An arginine on a strand of the Rhodothermus marinus ribonuclease P protein component stood out at this site, its long, charged side chain set between a tyrosine and a valine. A nanobody was modelled against that strand and a nearby helix. Every structure and every effect on binding described here was predicted by computation, and none was measured.

Target: MRLLYRVVPRSEVGADVPVQVGFSAGRQARRAVVRNRIRRLLRETYRLHQHPLVELFRNRPDTLTLMILYRADPAVARECIRRDLPEALRRLTEQLKNTLLEG

Starting nanobody: DVQLQESGGGLVQAGGSLRLSCAASGSILSLNITGWWRQAPGKEREFVARILDGKSTYLADSVKGRFTISIDSAENTLALQMNRLKPEDTAVYYCFALDQGSYWGQGTQVTVSS

Co-folded model of the target and the binder:
Amino acid sequence: MRLLYRVVPRSEVGADVPVQVGFSAGRQARRAVVRNRIRRLLRETYRLHQHPLVELFRNRPDTLTLMILYRADPAVARECIRRDLPEALRRLTEQLKNTLLEG
Amino acid sequence: DVQLQESGGGLVQAGGSLRLSCAASGSILSLNITGWWRQAPGKEREFVARILDGKSTYLADSVKGRFTISIDSAENTLALQMNRLKPEDTAVYYCFALDQGSYWGQGTQVTVSS
């Protein structure tokens, strides 16, 4: 699992949203149906766990641009994403909370 | 991996000024966010100021109007100009950067005497 992110002024983003998120499957997912399944798994898992991160940026003048990548074996994607993405989001939220906002 | 090193701390009289600098191992202008936090004895770390994308500055209310944050691109340093210092500004000041991770300097002591 890899999270790539950048904090950007809302004026530089086409939508006025706290978090602008994208989802990517790695090169090991060679068929489109497999890539689409992985993206759906990422999006569904993100949506269930997004709230703390979205709240962190809701009243800020900036947007978190976030890309969530699954680059490992497609055969274990469901297990790995469901296990690892929630914890990665929690860690990112804590890191940003401790460096961007009043503690 | 970003390495950060603060300098410019010291002892100064209330009402005085001090300039902190933070050197970075890579291009400081390329970093997403750079800034300063401080920690007084017995207190939690407190946000001071940051620069977003080398352009947009934000300062905590407690230092607004007294402190200025800037980047010196020629020297590749982040600076904190601190004016009209008060005893309550006494703290260890930490440089930080956010760019695909959080990076912190070791801190520099600022002591403001009355």

Residues are numbered sequentially along each chain, without an antibody scheme. At the start, target Arg6 formed salt bridges with binder Asp53 in CDR2 and Asp99 in CDR3. Binder Asn32, Gln100 and Gly101 hydrogen-bonded to the strand, while binder Trp37, Phe96 and Ser102 met the helix. Each step changed the running best, initially this nanobody.

Step 1 changed Asn32 to Asp and Leu52 to Tyr, and was far inferior by the score. In CDR1, Asn32 had lain against target Arg6 and Val7 and hydrogen-bonded to the Val7 backbone, while Leu52 in CDR2 covered target Val7 and Pro9. The variant had no reliable pose. Aspartate lacks the amide's hydrogen-bond donor and tyrosine needs more room than leucine, so either could have been responsible.

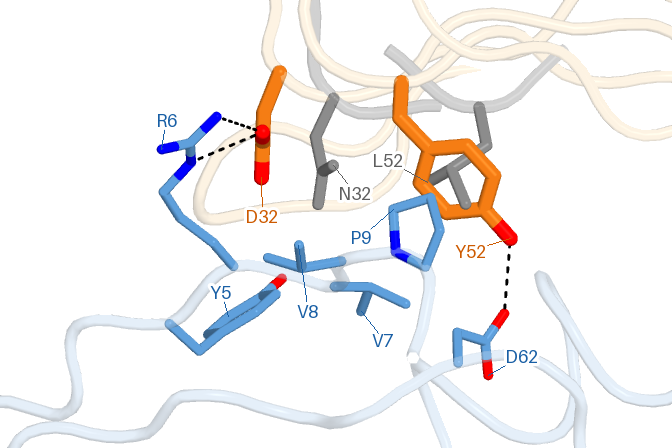
Asn32 to Asp and Leu52 to Tyr near target Arg6, Val7 and Pro9, with old side chains gray, new ones orange and target residues blue. In every panel, a dashed line is a polar contact in that particular model; a bond that most other predictions lack is treated as absent in the text.

Step 2, Leu52 to Gln with Gly101 to Arg, was also far inferior, and its placement was uncertain. Glutamine put a polar group where leucine had met the nonpolar target Val7 and Pro9. Arginine added bulk where glycine's backbone had bonded to target Tyr5. The two effects could not be separated.

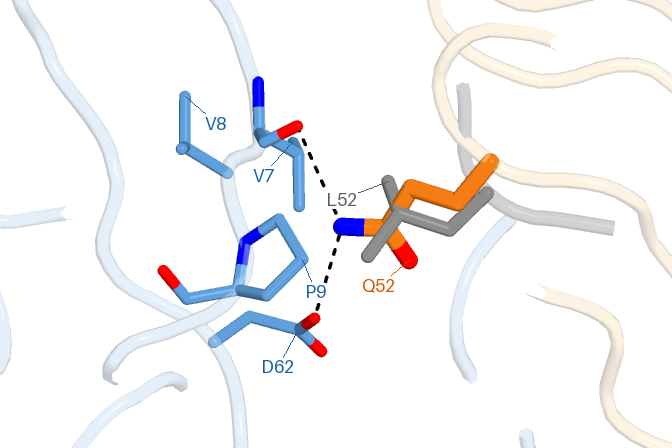
Leu52 to Gln beside target Val7, Val8, Pro9 and Asp62.

Changing Asp53 to Pro in step 3 gave a far inferior design. No dependable complex emerged. Proline could not keep the salt bridge to target Arg6, and its ring restricts the backbone, so the cost may have come from lost charge, a reshaped CDR2 or both.

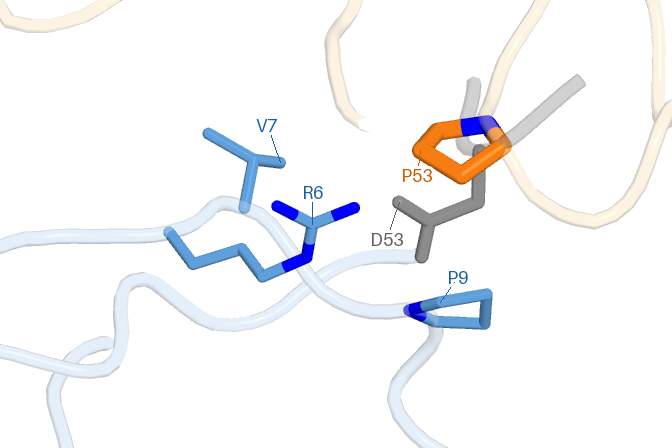
Asp53 to Pro, overlaid on the earlier pose, near target Arg6, Val7 and Pro9.

Step 4 changed Ser56 to Tyr, and the result was superior by the score. This CDR2 serine had made no consistent contact, whereas tyrosine rested against target Pro9 and Glu12 and hydrogen-bonded to the glutamate. Aromatic rings pack well on proline, and the longer side chain probably carried its hydroxyl to a partner beyond serine's reach. This design became the running best.

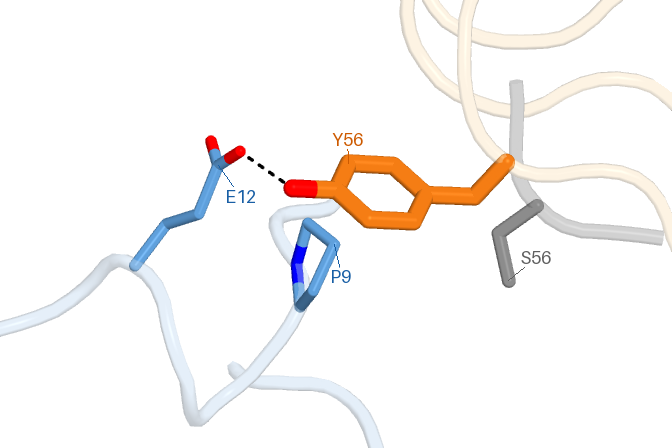
Ser56 to Tyr beside target Pro9 and Glu12.

With Tyr56 carried forward, step 5 changed Asn32 to Tyr and proved far inferior. The nanobody could no longer be placed with confidence. A compact amide had fitted against target Arg6 and bonded to the Val7 backbone, and a large ring probably could not sit so close to the strand.

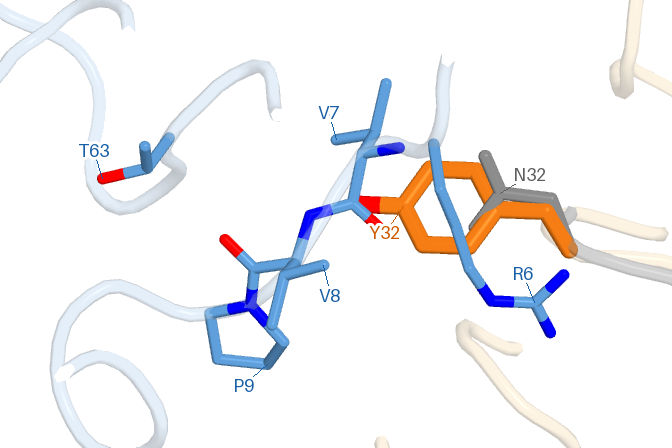
Asn32 to Tyr, overlaid on the earlier pose, near target Arg6, Val7 and Pro9.

In step 6, Asp53 to Leu and Gln100 to Trp made the design far inferior. Its pose was unresolved. Leucine removed a charged partner of target Arg6, while tryptophan replaced a glutamine that had lain along target Leu4 and Tyr5 and bonded to the Tyr5 backbone. Either loss might have been enough.

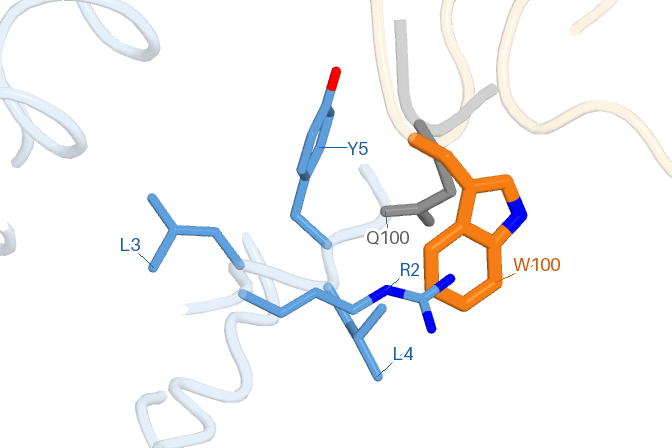
Gln100 to Trp beside target Leu3, Leu4 and Tyr5.

Step 7, Leu31 to Ile, was inferior by the score. Both side chains only grazed target Arg6, but elsewhere binder Asp99 lost its salt bridge to that arginine and binder Ser102 lost its hydrogen bond to target Gln95. Isoleucine branches nearer the backbone and may have shifted the loops, though the local contacts did not explain these losses.

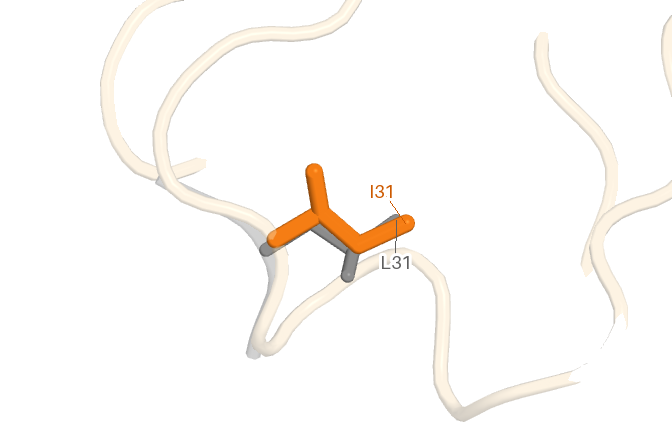
Leu31 to Ile, with no target residue near enough to be drawn.

Step 8 changed Arg50 to Met and was far inferior to the running best. This CDR2 arginine had merely brushed the target's tail of Leu101, Glu102 and Gly103, yet the variant had no trustworthy pose. Such light contact explained little, although attraction to the acidic tail may have mattered.

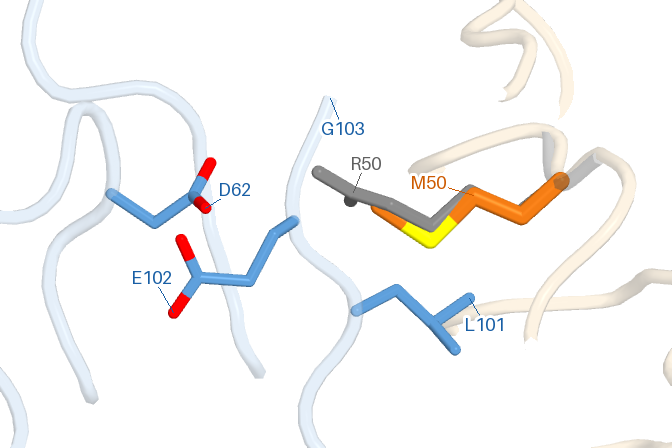
Arg50 to Met, overlaid on the earlier pose, near target Asp62, Leu101, Glu102 and Gly103.

Phe96 to Arg, in step 9, produced a far inferior design. The ring at the base of CDR3 had rested on Thr99 of the target helix, and with arginine no clear arrangement was found. A flexible, charged side chain was probably a poor substitute for a flat nonpolar face.

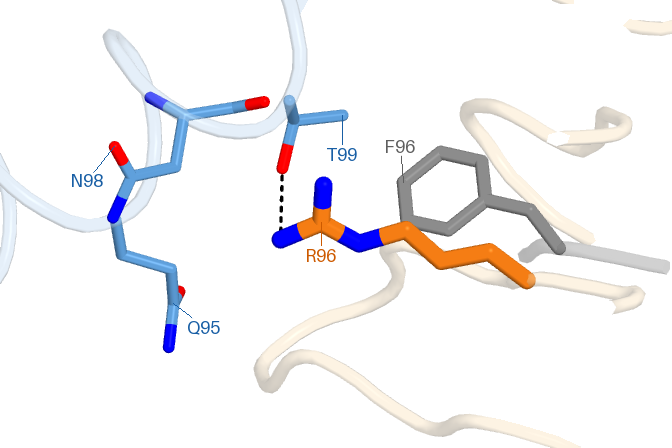
Phe96 to Arg beside target Gln95, Asn98 and Thr99.

Step 10 combined Asn32 to Ile with Leu98 to Val and was far inferior by the score. The new contacts could not be established. Isoleucine's side chain cannot hydrogen-bond to the target Val7 backbone, and valine may have been too short to span target Tyr5 and Leu96 as leucine had. Neither change was tested alone.

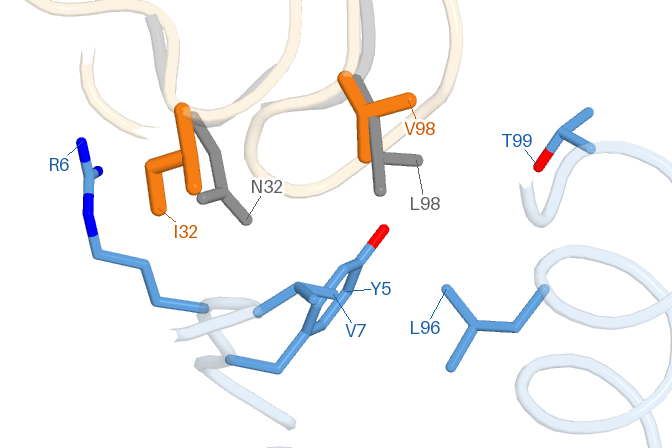
Asn32 to Ile and Leu98 to Val, overlaid on the earlier pose, near target Tyr5, Arg6, Val7 and Leu96.

When step 11 changed Gly101 to Ile, the design was far inferior. Glycine's backbone had hydrogen-bonded to target Tyr5, but the variant settled into no reliable position. Glycine permits close approaches and backbone angles that a branched residue resists, and CDR3 may have depended on that freedom.

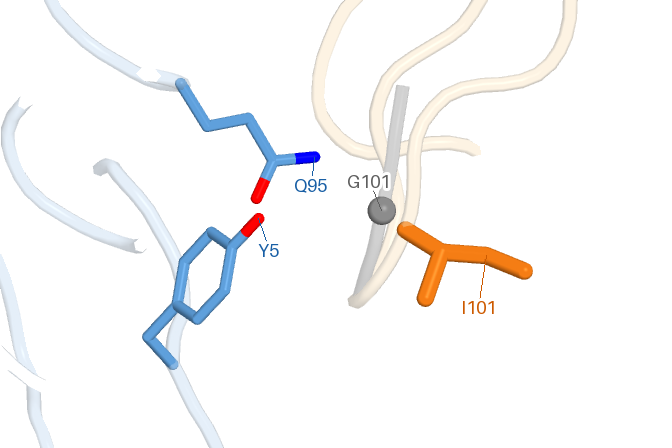
Gly101 to Ile near target Tyr5 and Gln95.

Step 12 paired Ile33 to Phe with Arg50 to Trp, with a far inferior result. Ile33 had sat against target Val7, and Arg50 had skimmed the target's tail. Two large rings may have crowded the interface, and a positive charge was lost, but without a credible pose the cause remained open.

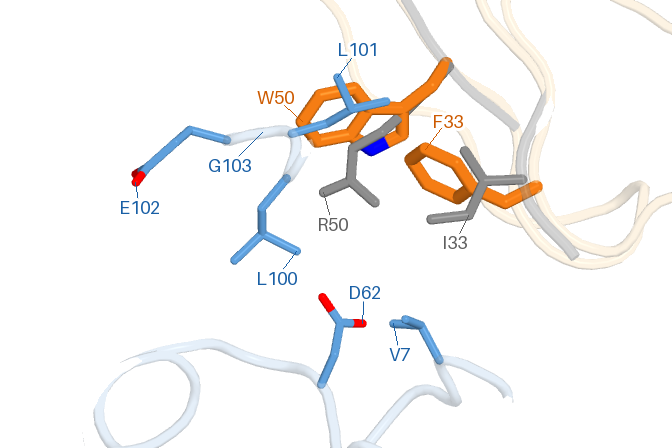
Ile33 to Phe and Arg50 to Trp, overlaid on the earlier pose, near target Val7, Leu100 and Glu102.

Leu31 to Ile and Ser102 to Tyr, made together in step 13, were far inferior by the score. The complex was poorly defined. Serine had fitted against target Gln95 and hydrogen-bonded to it. Because isoleucine alone had cost less in step 7, the bulky tyrosine probably added to the harm.

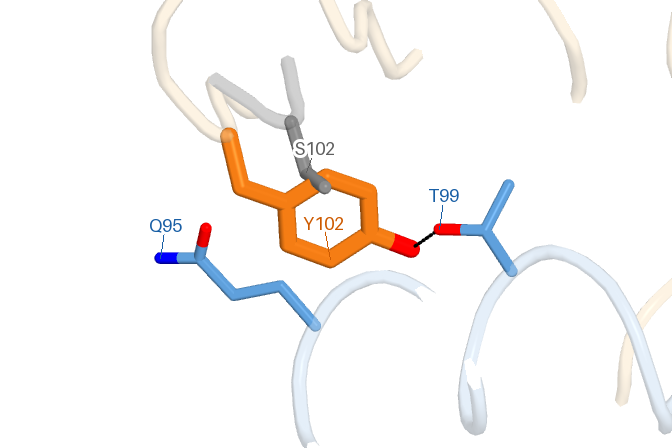
Ser102 to Tyr beside target Gln95 and Thr99.

Step 14 changed Phe96 to Gln and Gln100 to Trp, and this too was far inferior. No convincing pose resulted. The pair removed a ring from target Thr99 and introduced a larger one by target Leu4 and Tyr5, so the fit to the helix, the strand or both may have suffered.

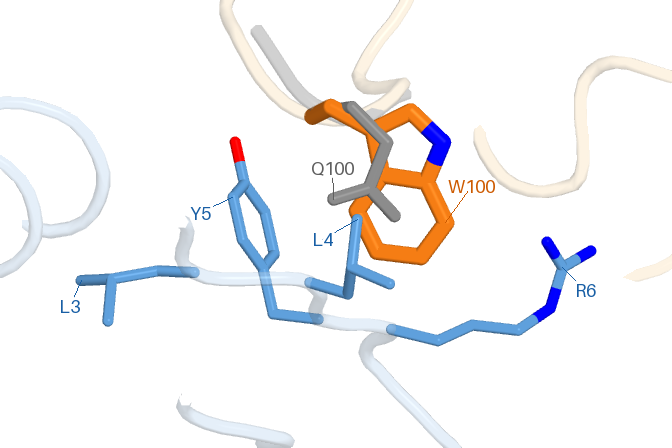
Gln100 to Trp, overlaid on the earlier pose, near target Leu4, Tyr5 and Arg6.

In step 15, Phe96 to His with Leu98 to Thr was far inferior by the score. Histidine still lay on target Thr99, but threonine gave up leucine's packing against target Tyr5 and Leu96 for a hydrogen bond to Thr99. Binder Ile33 and Arg50 gained contacts on the helix, while the bonds from binder Gly101 to target Tyr5 and binder Ser102 to target Gln95 disappeared. The new contacts apparently did not compensate for a less well seated CDR3.

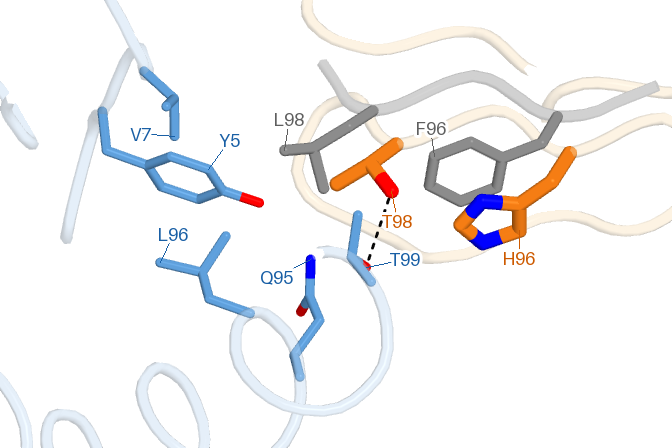
Phe96 to His and Leu98 to Thr among target Tyr5, Gln95, Leu96 and Thr99.

Step 16, Leu31 to Gln, was far inferior. Leucine had scarcely reached target Arg6, so direct contact did not explain why the pose became uncertain. Since isoleucine had also been unfavorable here, leucine's shape and nonpolar character may both have supported CDR1.

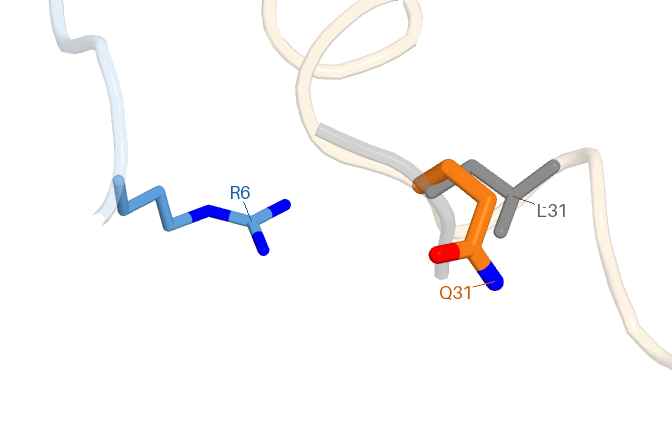
Leu31 to Gln, overlaid on the earlier pose, near target Arg6.

Step 17 changed Tyr58 to Thr and Gln100 to Asn, and was superior by the score. Tyr58 in CDR2 had lacked a steady partner, whereas threonine lay against target Glu102. Asparagine no longer packed against target Tyr5 but kept the bond to its backbone and the contact with Leu4. Elsewhere, the backbone of binder Ser30 bonded to target Arg6, binder Ile33 met target Thr99, and binder Arg50 bonded to the Thr99 backbone. The smaller side chains may have let the surfaces settle closer, though neither change could be credited alone. Both entered the running best.

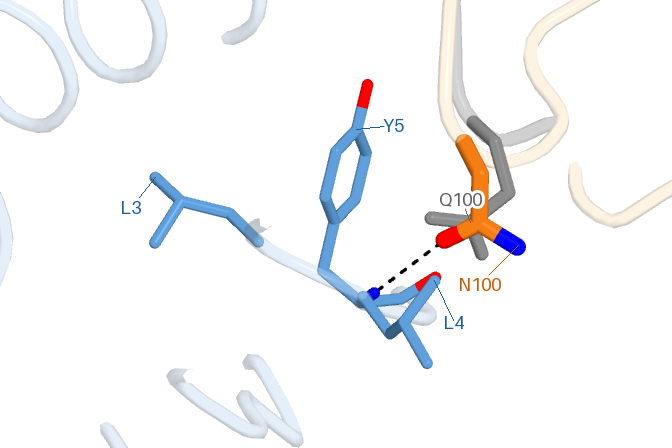
Gln100 to Asn beside target Leu3, Leu4 and Tyr5.

Gly101 to Tyr, in step 18, was far inferior to that design. Glycine had still supplied its backbone bond to target Tyr5, and the variant could not be positioned reliably. As with isoleucine, a large side chain probably did not suit this part of CDR3.

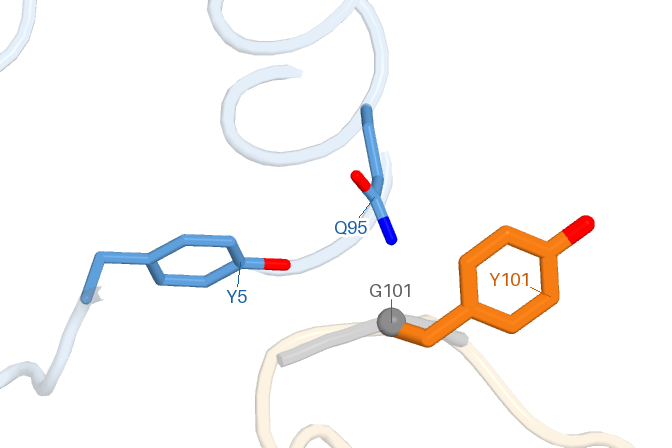
Gly101 to Tyr near target Tyr5 and Gln95.

The best design overall came from step 17 and carried Ser56 to Tyr, Tyr58 to Thr and Gln100 to Asn. It was far superior to the start by the score, and its interface was predicted with confidence.

Final nanobody: DVQLQESGGGLVQAGGSLRLSCAASGSILSLNITGWWRQAPGKEREFVARILDGKYTTLADSVKGRFTISIDSAENTLALQMNRLKPEDTAVYYCFALDNGSYWGQGTQVTVSS

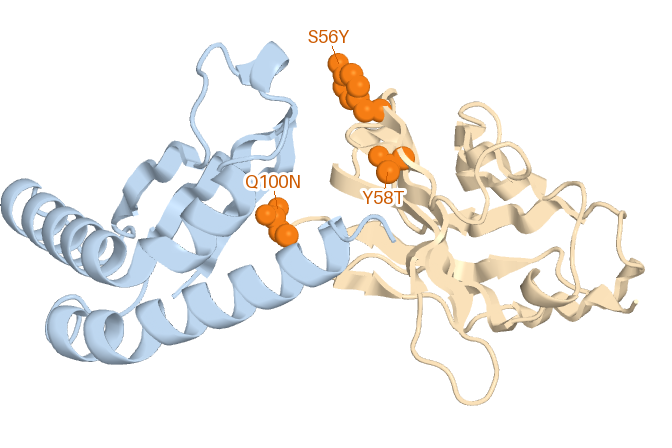
The whole final complex, with the target pale blue, the binder pale orange and side chains that differ from the start as orange spheres.

Along the target strand, the predictions favored compact hydrogen-bonding residues: asparagine at binder positions 32 and 100 and glycine at 101, with aspartates at 53 and 99 to meet target Arg6. The favored design kept binder Ile33, Trp37, Leu52, Phe96 and Leu98 as a nonpolar surface across strand and helix, with a small polar Ser102 beside target Gln95. Binder Arg50, despite lying near target Arg60, bonded to the target backbone from Thr99 to Leu101 and formed a salt bridge with Glu102.

Predicted binding improved with tyrosine at binder position 56, reaching target Pro9 and Glu12, and with the shorter pair Thr58 and Asn100. The predictions argued against bulk at binder positions 32 and 101, loss of charge at 50 or 53, polar replacements in the Phe96 and Leu98 patch, and replacing Leu31, however little it touched the target.